# Side-chain swaps in a nanobody against a fungal DNA repair methyltransferase

Target, methylated-DNA--protein-cysteine methyltransferase from Sordariomycetes: MQAQLLRLIAQSQRTPFEKRVWAALCQVPRGRVTTYGLLSAHLGTSPRAVGNALRRNPFAPQVPCHRVVATGGALGGFKGSWPRDGEGITIAEKRSLLRAEGGRVDGRGRVLGTVWSGFE

Starting nanobody (VHH): EVQLVESGGGVVQPGGSLRLSCAASGFAISSNVMYWYRQAAGIERELIASISILGTTIYVDSVKGRFTISRDNSENTMYLQMNSLRAEDTGLYYCAARAIPPSSSGPVKSYWGQGTLVTVSS

Computed backbone of the complex, before any changes:
């Protein structure tokens, strides 16, 4: 299952950088979150570059861009009502997907608990 | 030309069932992540379910256990089986697709149907 998803990513006609971001993202377990900072540090890049790659994720939500949050648990992402070309998933979609995975999201929309950082 | 056409909406009582269809043309549903969204009056359109290229399904909490997304690749059609319907499920239901191959470096594109109306009322 995960190996098939990684193969799908590798075979896509996307940039090598985007593929590295999406492949790393697949390591974040269901029900857990990581941060833009932790993911970017793992990849040797900036949080902004990571954010851009997440926005361009054509495999959402199975490649789980919704599992990446800002430091302090704030949900980053597109503030629009629904996805538009070039904007990625919305903050509302992120919240719904995280809750469906058993994640704890408070009344202000912040993810509770410790962040995951076990990238290999 | 990409086209998505929903059908199967209608009026049903609470506790009832409906099956929605999304007929796709201009691309293969087997090669794209496919989605169902819904929009109730006065609120934002929301994701409710997705099916990946590999057939893996994801549901939001409000429909989990009641709705089932599926597809028939030979008919190029996606389905949403909706059981145990509630008044809160009333709305316009859209199918959607993201990223139609073989775009390699362009932005992710979203394609939408016109929607099919589901009304759950006593």
């Amino acid at each position: 299952m995960q190996a098939q998803l990684l193969r799908l990513i590798a075979q896509s006609q996307r940039t090598p950088f985007e593929k590295r971001v999406w492949a790393a993202l697949c390591q974040v377990p269901r029900g857990r979150v990581t941060t833009y900072g932790l993911l970017s540090a793992h990849l040797g890049t900036s949080p902004r570059a990571v954010g851009n790659a997440l926005r361009r994720n054509p495999f959402a939500p199975q490649v789980p861009c919704h599992r990446v949050v800002a430091t302090g648990g704030a949900l980053g992402g597109f503030k629009g009502s629904w996805p538009r070309d070039g904007e990625g998933i919305t903050i509302a979609e992120k919240r719904s997907l995280l809750r469906a995975e058993g994640g704890r999201v408070d009344g202000r929309g912040r993810v509770l608990g410790t962040v995951w950082s076990g990238f290999e | 030309e990409v086209q998505l056409v929903e059908s199967g909406g209608g009026v049903v009582q609470p506790g009832g069932s409906l099956r929605l269809s999304c007929a796709a043309s201009g691309f293969a549903i087997s090669s794209n992540v496919m989605y169902w969204y819904r929009q109730a009056a006065g609120i934002e359109r929301e994701l409710i379910a997705s099916i990946s290229i590999l057939g893996t399904t994801i549901y939001v909490d409000s429909v989990k256990g009641r709705f089932t997304i599926s597809r028939d690749n030979s008919e190029n059609t996606m389905y949403l089986q909706m059981n145990s319907l509630r008044a809160e499920d009333t709305g316009l239901y859209y199918c959607a697709a993201r990223a139609i191959p073989p775009s390699s470096s362009g932005p992710v594109k979203s394609y939408w149907g016109q929607g099919t109306l589901v009304t759950v009322s006593s």

The site centres on the target's Arg56 to Gln62 stretch, which meets all three binder CDRs. CDR2 also reaches the target helix bearing Leu5 and Leu8, while CDR3 and the framework cover the target loop around Trp82 and Pro83. Residues are numbered sequentially along each chain, not by an antibody scheme.

All structures and binding outcomes here are computed, not measured. Each design is compared with its parent, the best design so far.

## V33F and S52N

With V33F and S52N, predicted binding weakens. In the parent, Val33 of CDR1 rests on target Phe59, and Ser52 of CDR2 on target Gln62. The new design cannot be placed reliably. Both side chains grow, so crowding is plausible, but neither can be singled out.

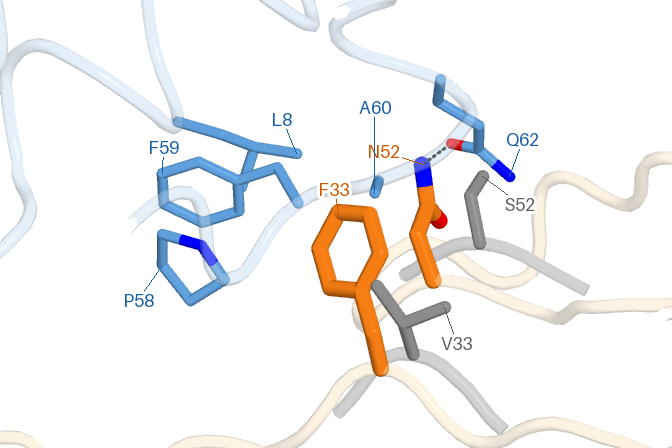
V33F and S52N near target Phe59 and Gln62, with old side chains gray, new ones orange and target residues blue. Here and below, any dashes link polar atoms that lie close in one sampled model; the description keeps to bonds found in a majority of the models.

## K109Q and S110Y

With K109Q and S110Y, the binder is expected to bind about as tightly. In CDR3, Gln109 only grazes target Asp85, which Lys109 lay against. Tyr110 keeps the backbone hydrogen bond to Asp85, and adds packing on target Pro83 and Arg84 and a bond to the target's Glu87 backbone. The binder shifts, however, and losses such as Val33's contact with target Phe59 may offset these gains. The parent stays.

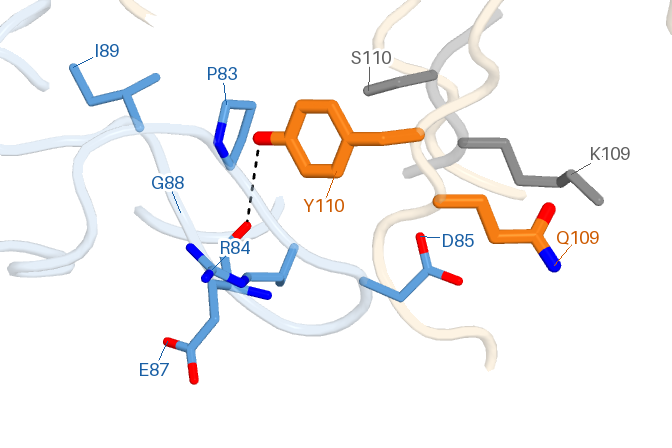
K109Q and S110Y beside target Pro83, Arg84, Asp85 and Glu87.

## A28T and I58D

The predicted effect of A28T and I58D on binding is a reduction. Binder Ala28 has no consistent target contact, whereas Ile58 in CDR2 lies against target Pro61. No dependable pose emerges, but placing a charge beside that nonpolar ring seems the likelier cause.

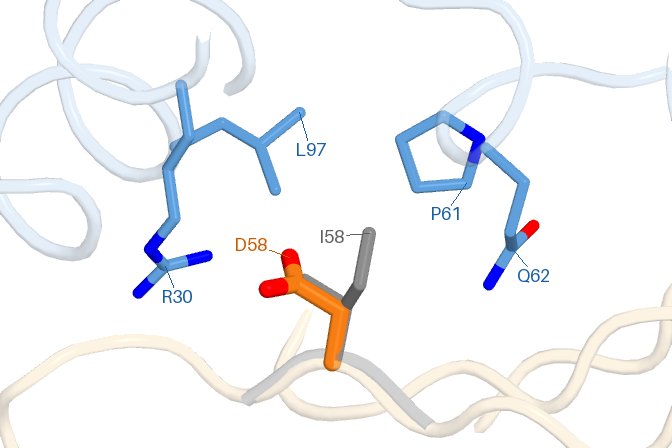
I58D laid onto the parent's pose, near target Pro61, Gln62 and Leu97.

## Y35W and R98N

Due to Y35W and R98N, the modelled interaction is severely undermined. The parent's Tyr35 hydrogen-bonds to the backbone of target Ala60, and its Arg98 brushes target residues including Pro58 and Pro83. Tryptophan lacks the hydroxyl and asparagine the reach and charge, so either could be responsible. The new pose is uncertain.

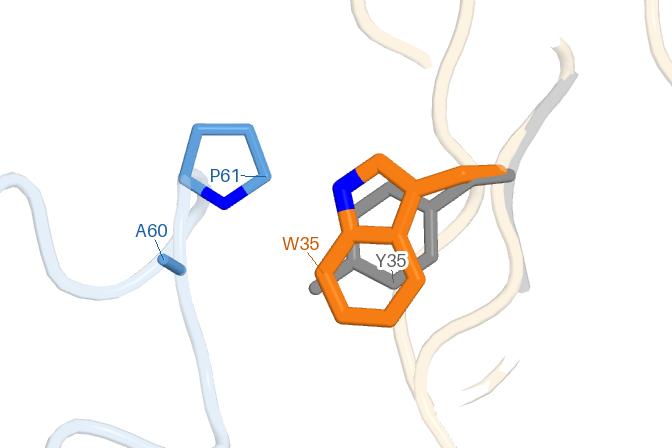
Y35W laid onto the parent's pose, beside target Ala60 and Pro61.

## S52G

With S52G, predicted binding improves greatly. Binder Ser52 packs against target Gln62, which Gly52 hardly reaches, and the backbone hydrogen bond of binder Gly106 moves from target Arg14 to Arg56. These contacts do not explain so large a gain, though glycine may let CDR2 settle more comfortably around Gln62. This design becomes the parent.

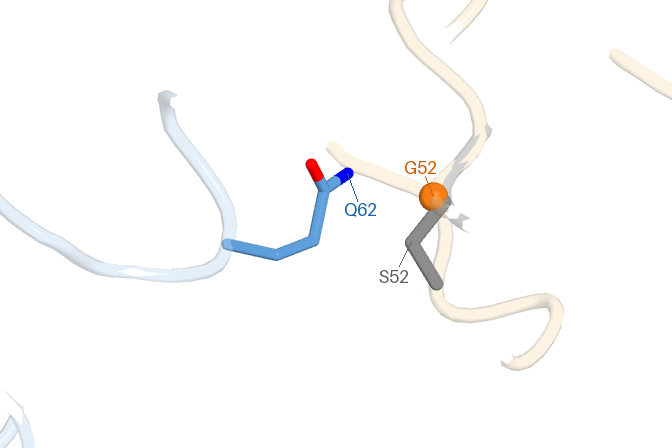
S52G beside target Gln62.

## S105E and P107L

With S105E and P107L, the binder is expected to bind more tightly. In CDR3, Ser105 only skims target Arg56, whereas Glu105 hydrogen-bonds to it through the backbone. Leu107 rests on target Gly86 as proline did. Among other changes, binder Ser110 gains a bond to the backbone of target Pro83, and binder Gly106 returns to target Arg14. The loop may be better seated, though the swaps' contributions cannot be separated. Both are carried forward.

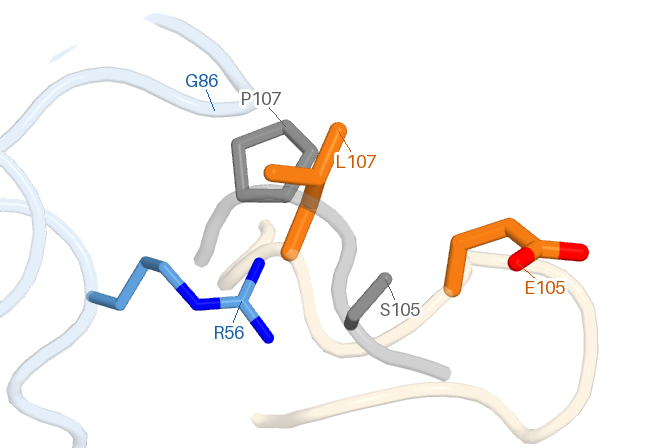
S105E and P107L with target Arg56 and Gly86.

## S50V and I100D

The computed effect of S50V and I100D is a large reduction in binding. Binder Ser50 touches target Pro61 and hydrogen-bonds to Gln62, while binder Ile100 packs against target Arg14 and Pro58. The new design has no reliable pose. Losing either the hydroxyl or the hydrophobic packing could be costly.

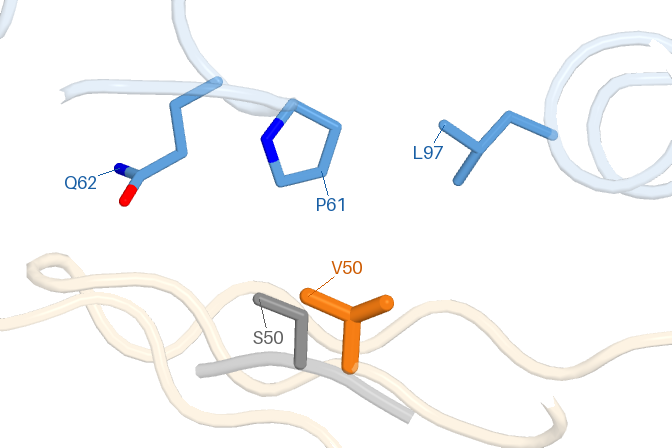
S50V near target Pro61, Gln62 and Leu97.

## E105T and L107P

Due to E105T and L107P, the predicted interaction is undermined. Binder Thr105 preserves the backbone bond to target Arg56, but the restored Pro107 makes only glancing contact with target Gly86, and binder Ser110 loses its bond to target Pro83. The Arg56 bond alone therefore seems insufficient to explain the parent's advantage.

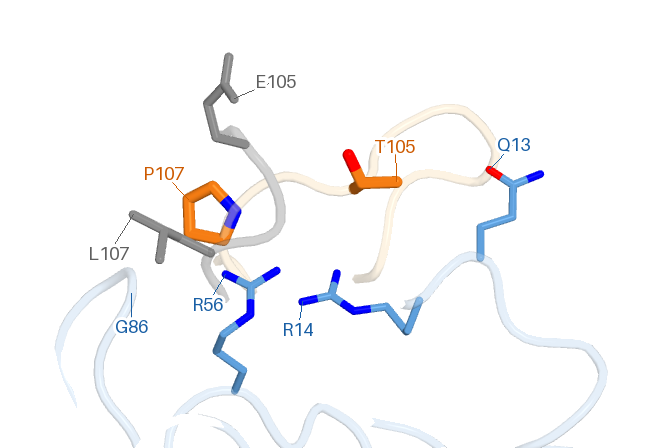
E105T and L107P near target Arg14, Arg56 and Gly86.

## I53R and E105G

With I53R and E105G, modelled binding weakens. Binder Arg53 still lies against target Leu8 and Phe59, but brings a charge to a nonpolar patch. Binder Gly105 loses the backbone bond to target Arg56, and the bond from binder Ser110 to target Pro83 also disappears. Either swap may contribute.

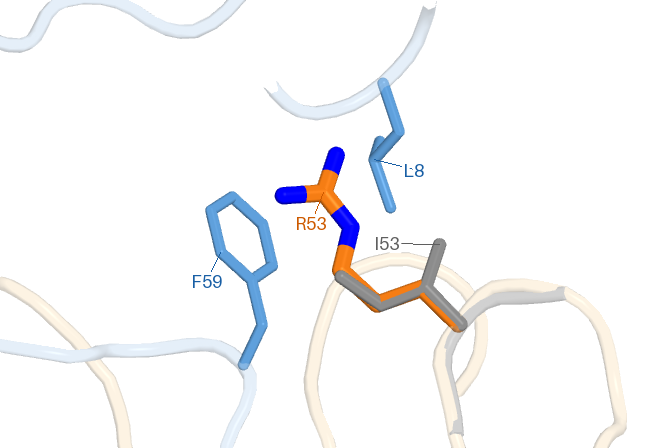
I53R beside target Leu8 and Phe59.

## R98H

With R98H, the binder is expected to bind far less tightly. The parent's Arg98, in CDR3, leans on target Pro83, while the histidine design cannot be positioned with confidence. That modest contact hardly explains the loss, but arginine's length or charge may also support the loop's shape.

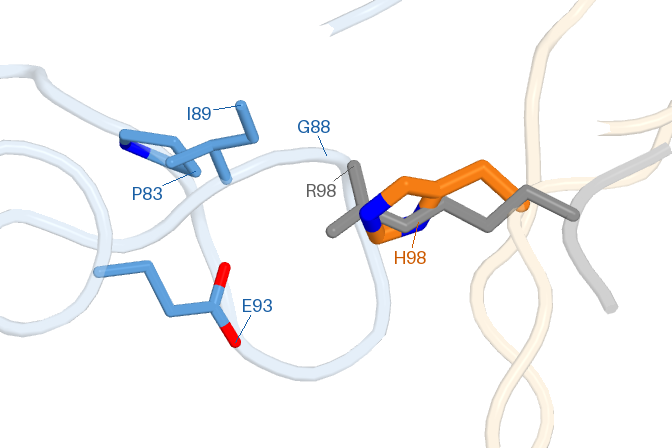
R98H near target Pro83, Ile89 and Glu93.

## G52N and I100Q

Judged against the parent, G52N and I100Q bring a large reduction in predicted binding. Binder Asn52 adds bulk where glycine left room for target Gln62, and binder Gln100 makes polar a side chain that packed on target Arg14 and Pro58. Both are plausible liabilities, but there is no trustworthy pose to inspect.

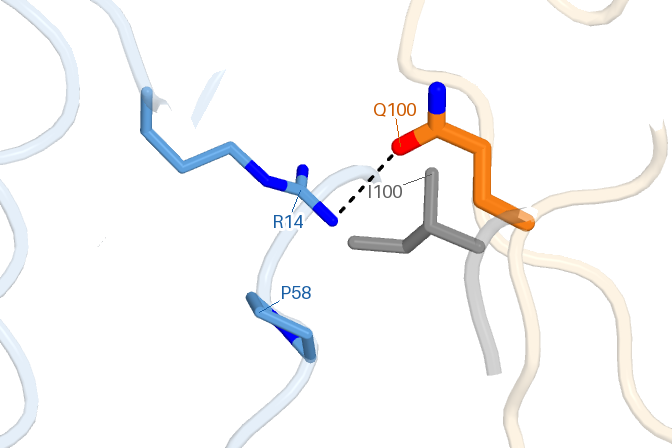
I100Q beside target Arg14 and Pro58.

## V33Y and I100Q

Due to V33Y and I100Q, the computed interaction is strongly undermined. A bulky ring replaces the valine that meets target Phe59, and the isoleucine against target Arg14 and Pro58 is again removed. The pose is unresolved. Sharing I100Q with the previous design casts suspicion on that swap without isolating it.

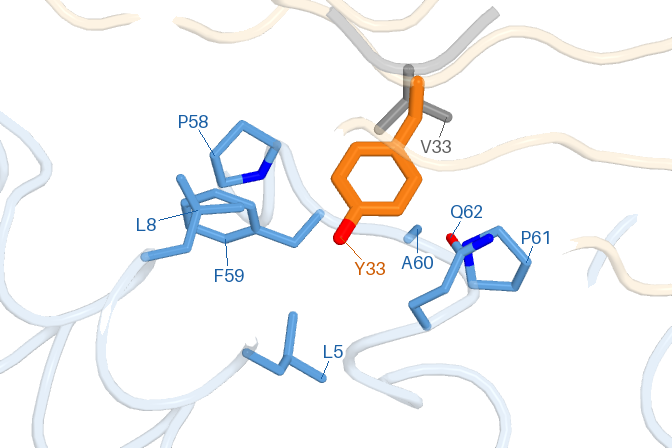
V33Y near target Leu8, Pro58, Phe59 and Ala60.

## I100E

With I100E, predicted binding weakens sharply. Binder Glu100 forms a salt bridge with target Arg14 in place of isoleucine's packing on Arg14 and Pro58. Binder Tyr37 also leaves target Trp82, and binder Ser110 loses its bond to target Pro83. The charge pair apparently cannot repay the lost nonpolar contact and the cost of stripping water from a carboxylate.

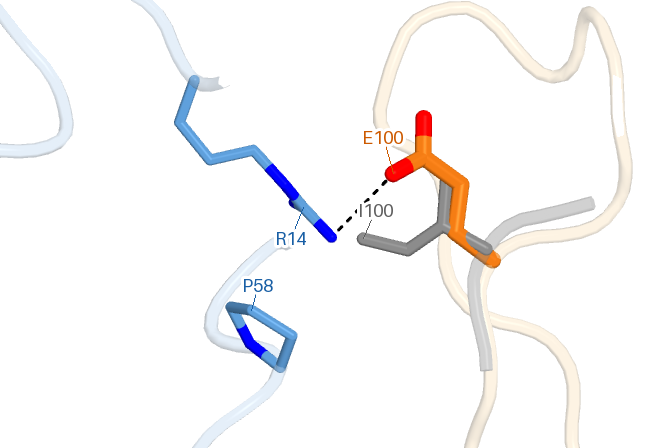
I100E beside target Arg14 and Pro58.

## I58H

With I58H, the binder is expected to bind much less tightly. Histidine contacts target Pro61 and Gln62 as isoleucine does, but other contacts lapse: binder Ser50's packing on target Pro61, binder Tyr37's on target Trp82, and binder Lys64's bond to the backbone of target Ala100. The flat, polar ring may fit poorly enough to disturb the wider interface.

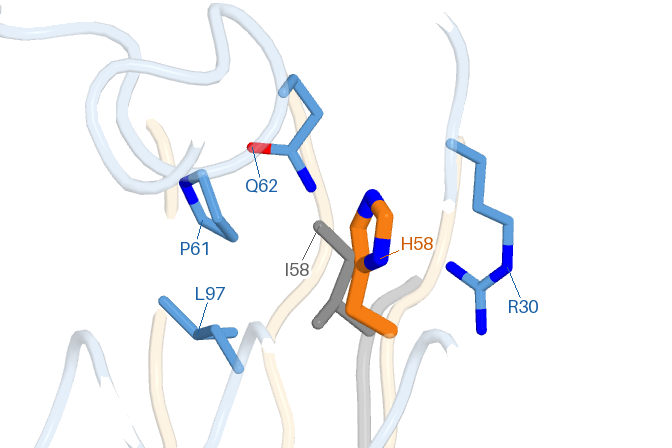
I58H near target Pro61, Gln62 and Leu97.

## S50V and R98F

The predicted effect of S50V and R98F on binding is a steep reduction. Valine cannot reproduce binder Ser50's hydrogen bond to target Gln62, and phenylalanine puts a rigid, neutral ring where binder Arg98 meets target Pro83. No convincing pose results, and the loss cannot be divided between the swaps.

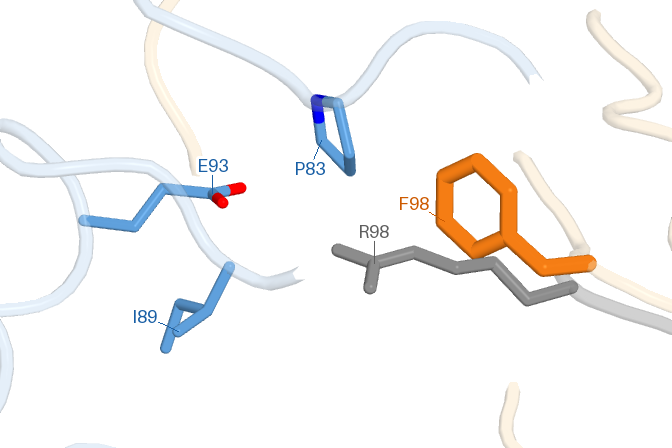
R98F laid onto the parent's pose, near target Pro83, Ile89 and Glu93.

## I58D

Due to I58D alone, the modelled interaction is greatly undermined. Binder Ile58 packs against target Pro61 and Gln62, whereas the aspartate design finds no reliable placement. Together with the histidine result, this suggests that the patch prefers an aliphatic partner.

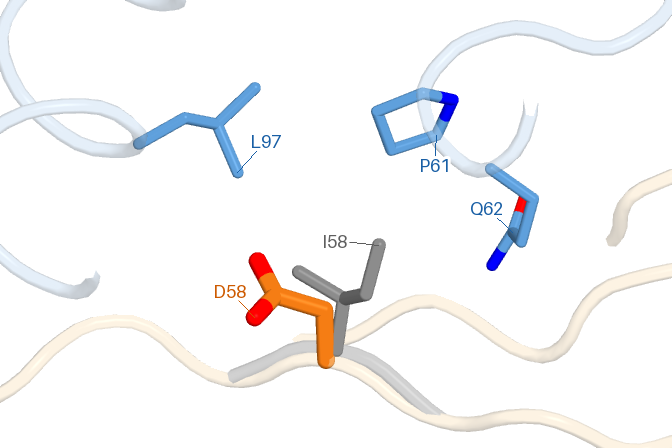
I58D laid onto the parent's pose, beside target Pro61, Gln62 and Leu97.

## G52Q

With G52Q, predicted binding weakens greatly. Binder Gln52 gains packing on target Gln62, and binder Thr56 gains a hydrogen bond to it. However, binder Ser50 loses both its bond to Gln62 and its contact with target Pro61. A side chain at position 52 appears to displace more useful interactions than it creates.

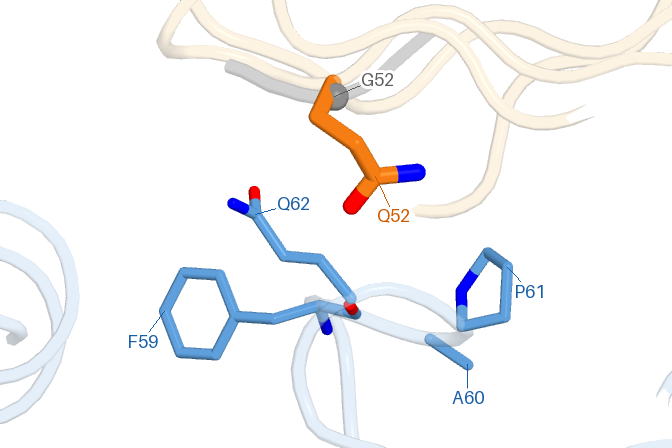
G52Q near target Phe59, Pro61 and Gln62.

## The resulting design

The best design overall carries S52G, S105E and P107L. It is predicted to bind far better than the starting nanobody, and its interface is modelled with confidence.

Final sequence: EVQLVESGGGVVQPGGSLRLSCAASGFAISSNVMYWYRQAAGIERELIASIGILGTTIYVDSVKGRFTISRDNSENTMYLQMNSLRAEDTGLYYCAARAIPPSSEGLVKSYWGQGTLVTVSS

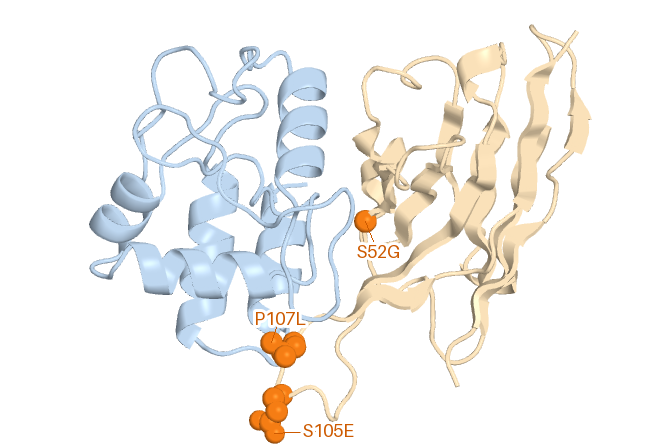
The whole complex, with the target pale blue, the binder pale orange and the changes S52G, S105E and P107L as orange spheres.

## What this target wants from a binder

Around target Pro61 and Gln62, the predictions favor a compact CDR2: glycine at 52, aliphatic isoleucine at 58 and probably a small hydrogen-bonding serine at 50. Against target Phe59, the binder's nonpolar Val33 and Ile53 seem worth keeping, although that evidence comes from paired swaps.

In CDR3, they favor the long, positive Arg98 by target Pro83 and the hydrophobic Ile100 against target Arg14 and Pro58. Binder Glu105 and Leu107 are favored as a pair, beside target Arg56 and Gly86. Framework Tyr37, Arg45 and Trp112 cover target Trp82, but their preferences are untested.

The predictions argue against bulk at binder position 52, polar or charged residues at 58 and 100, and replacing Arg98. They also show that a new salt bridge or hydrogen bond need not help when existing packing is given up for it.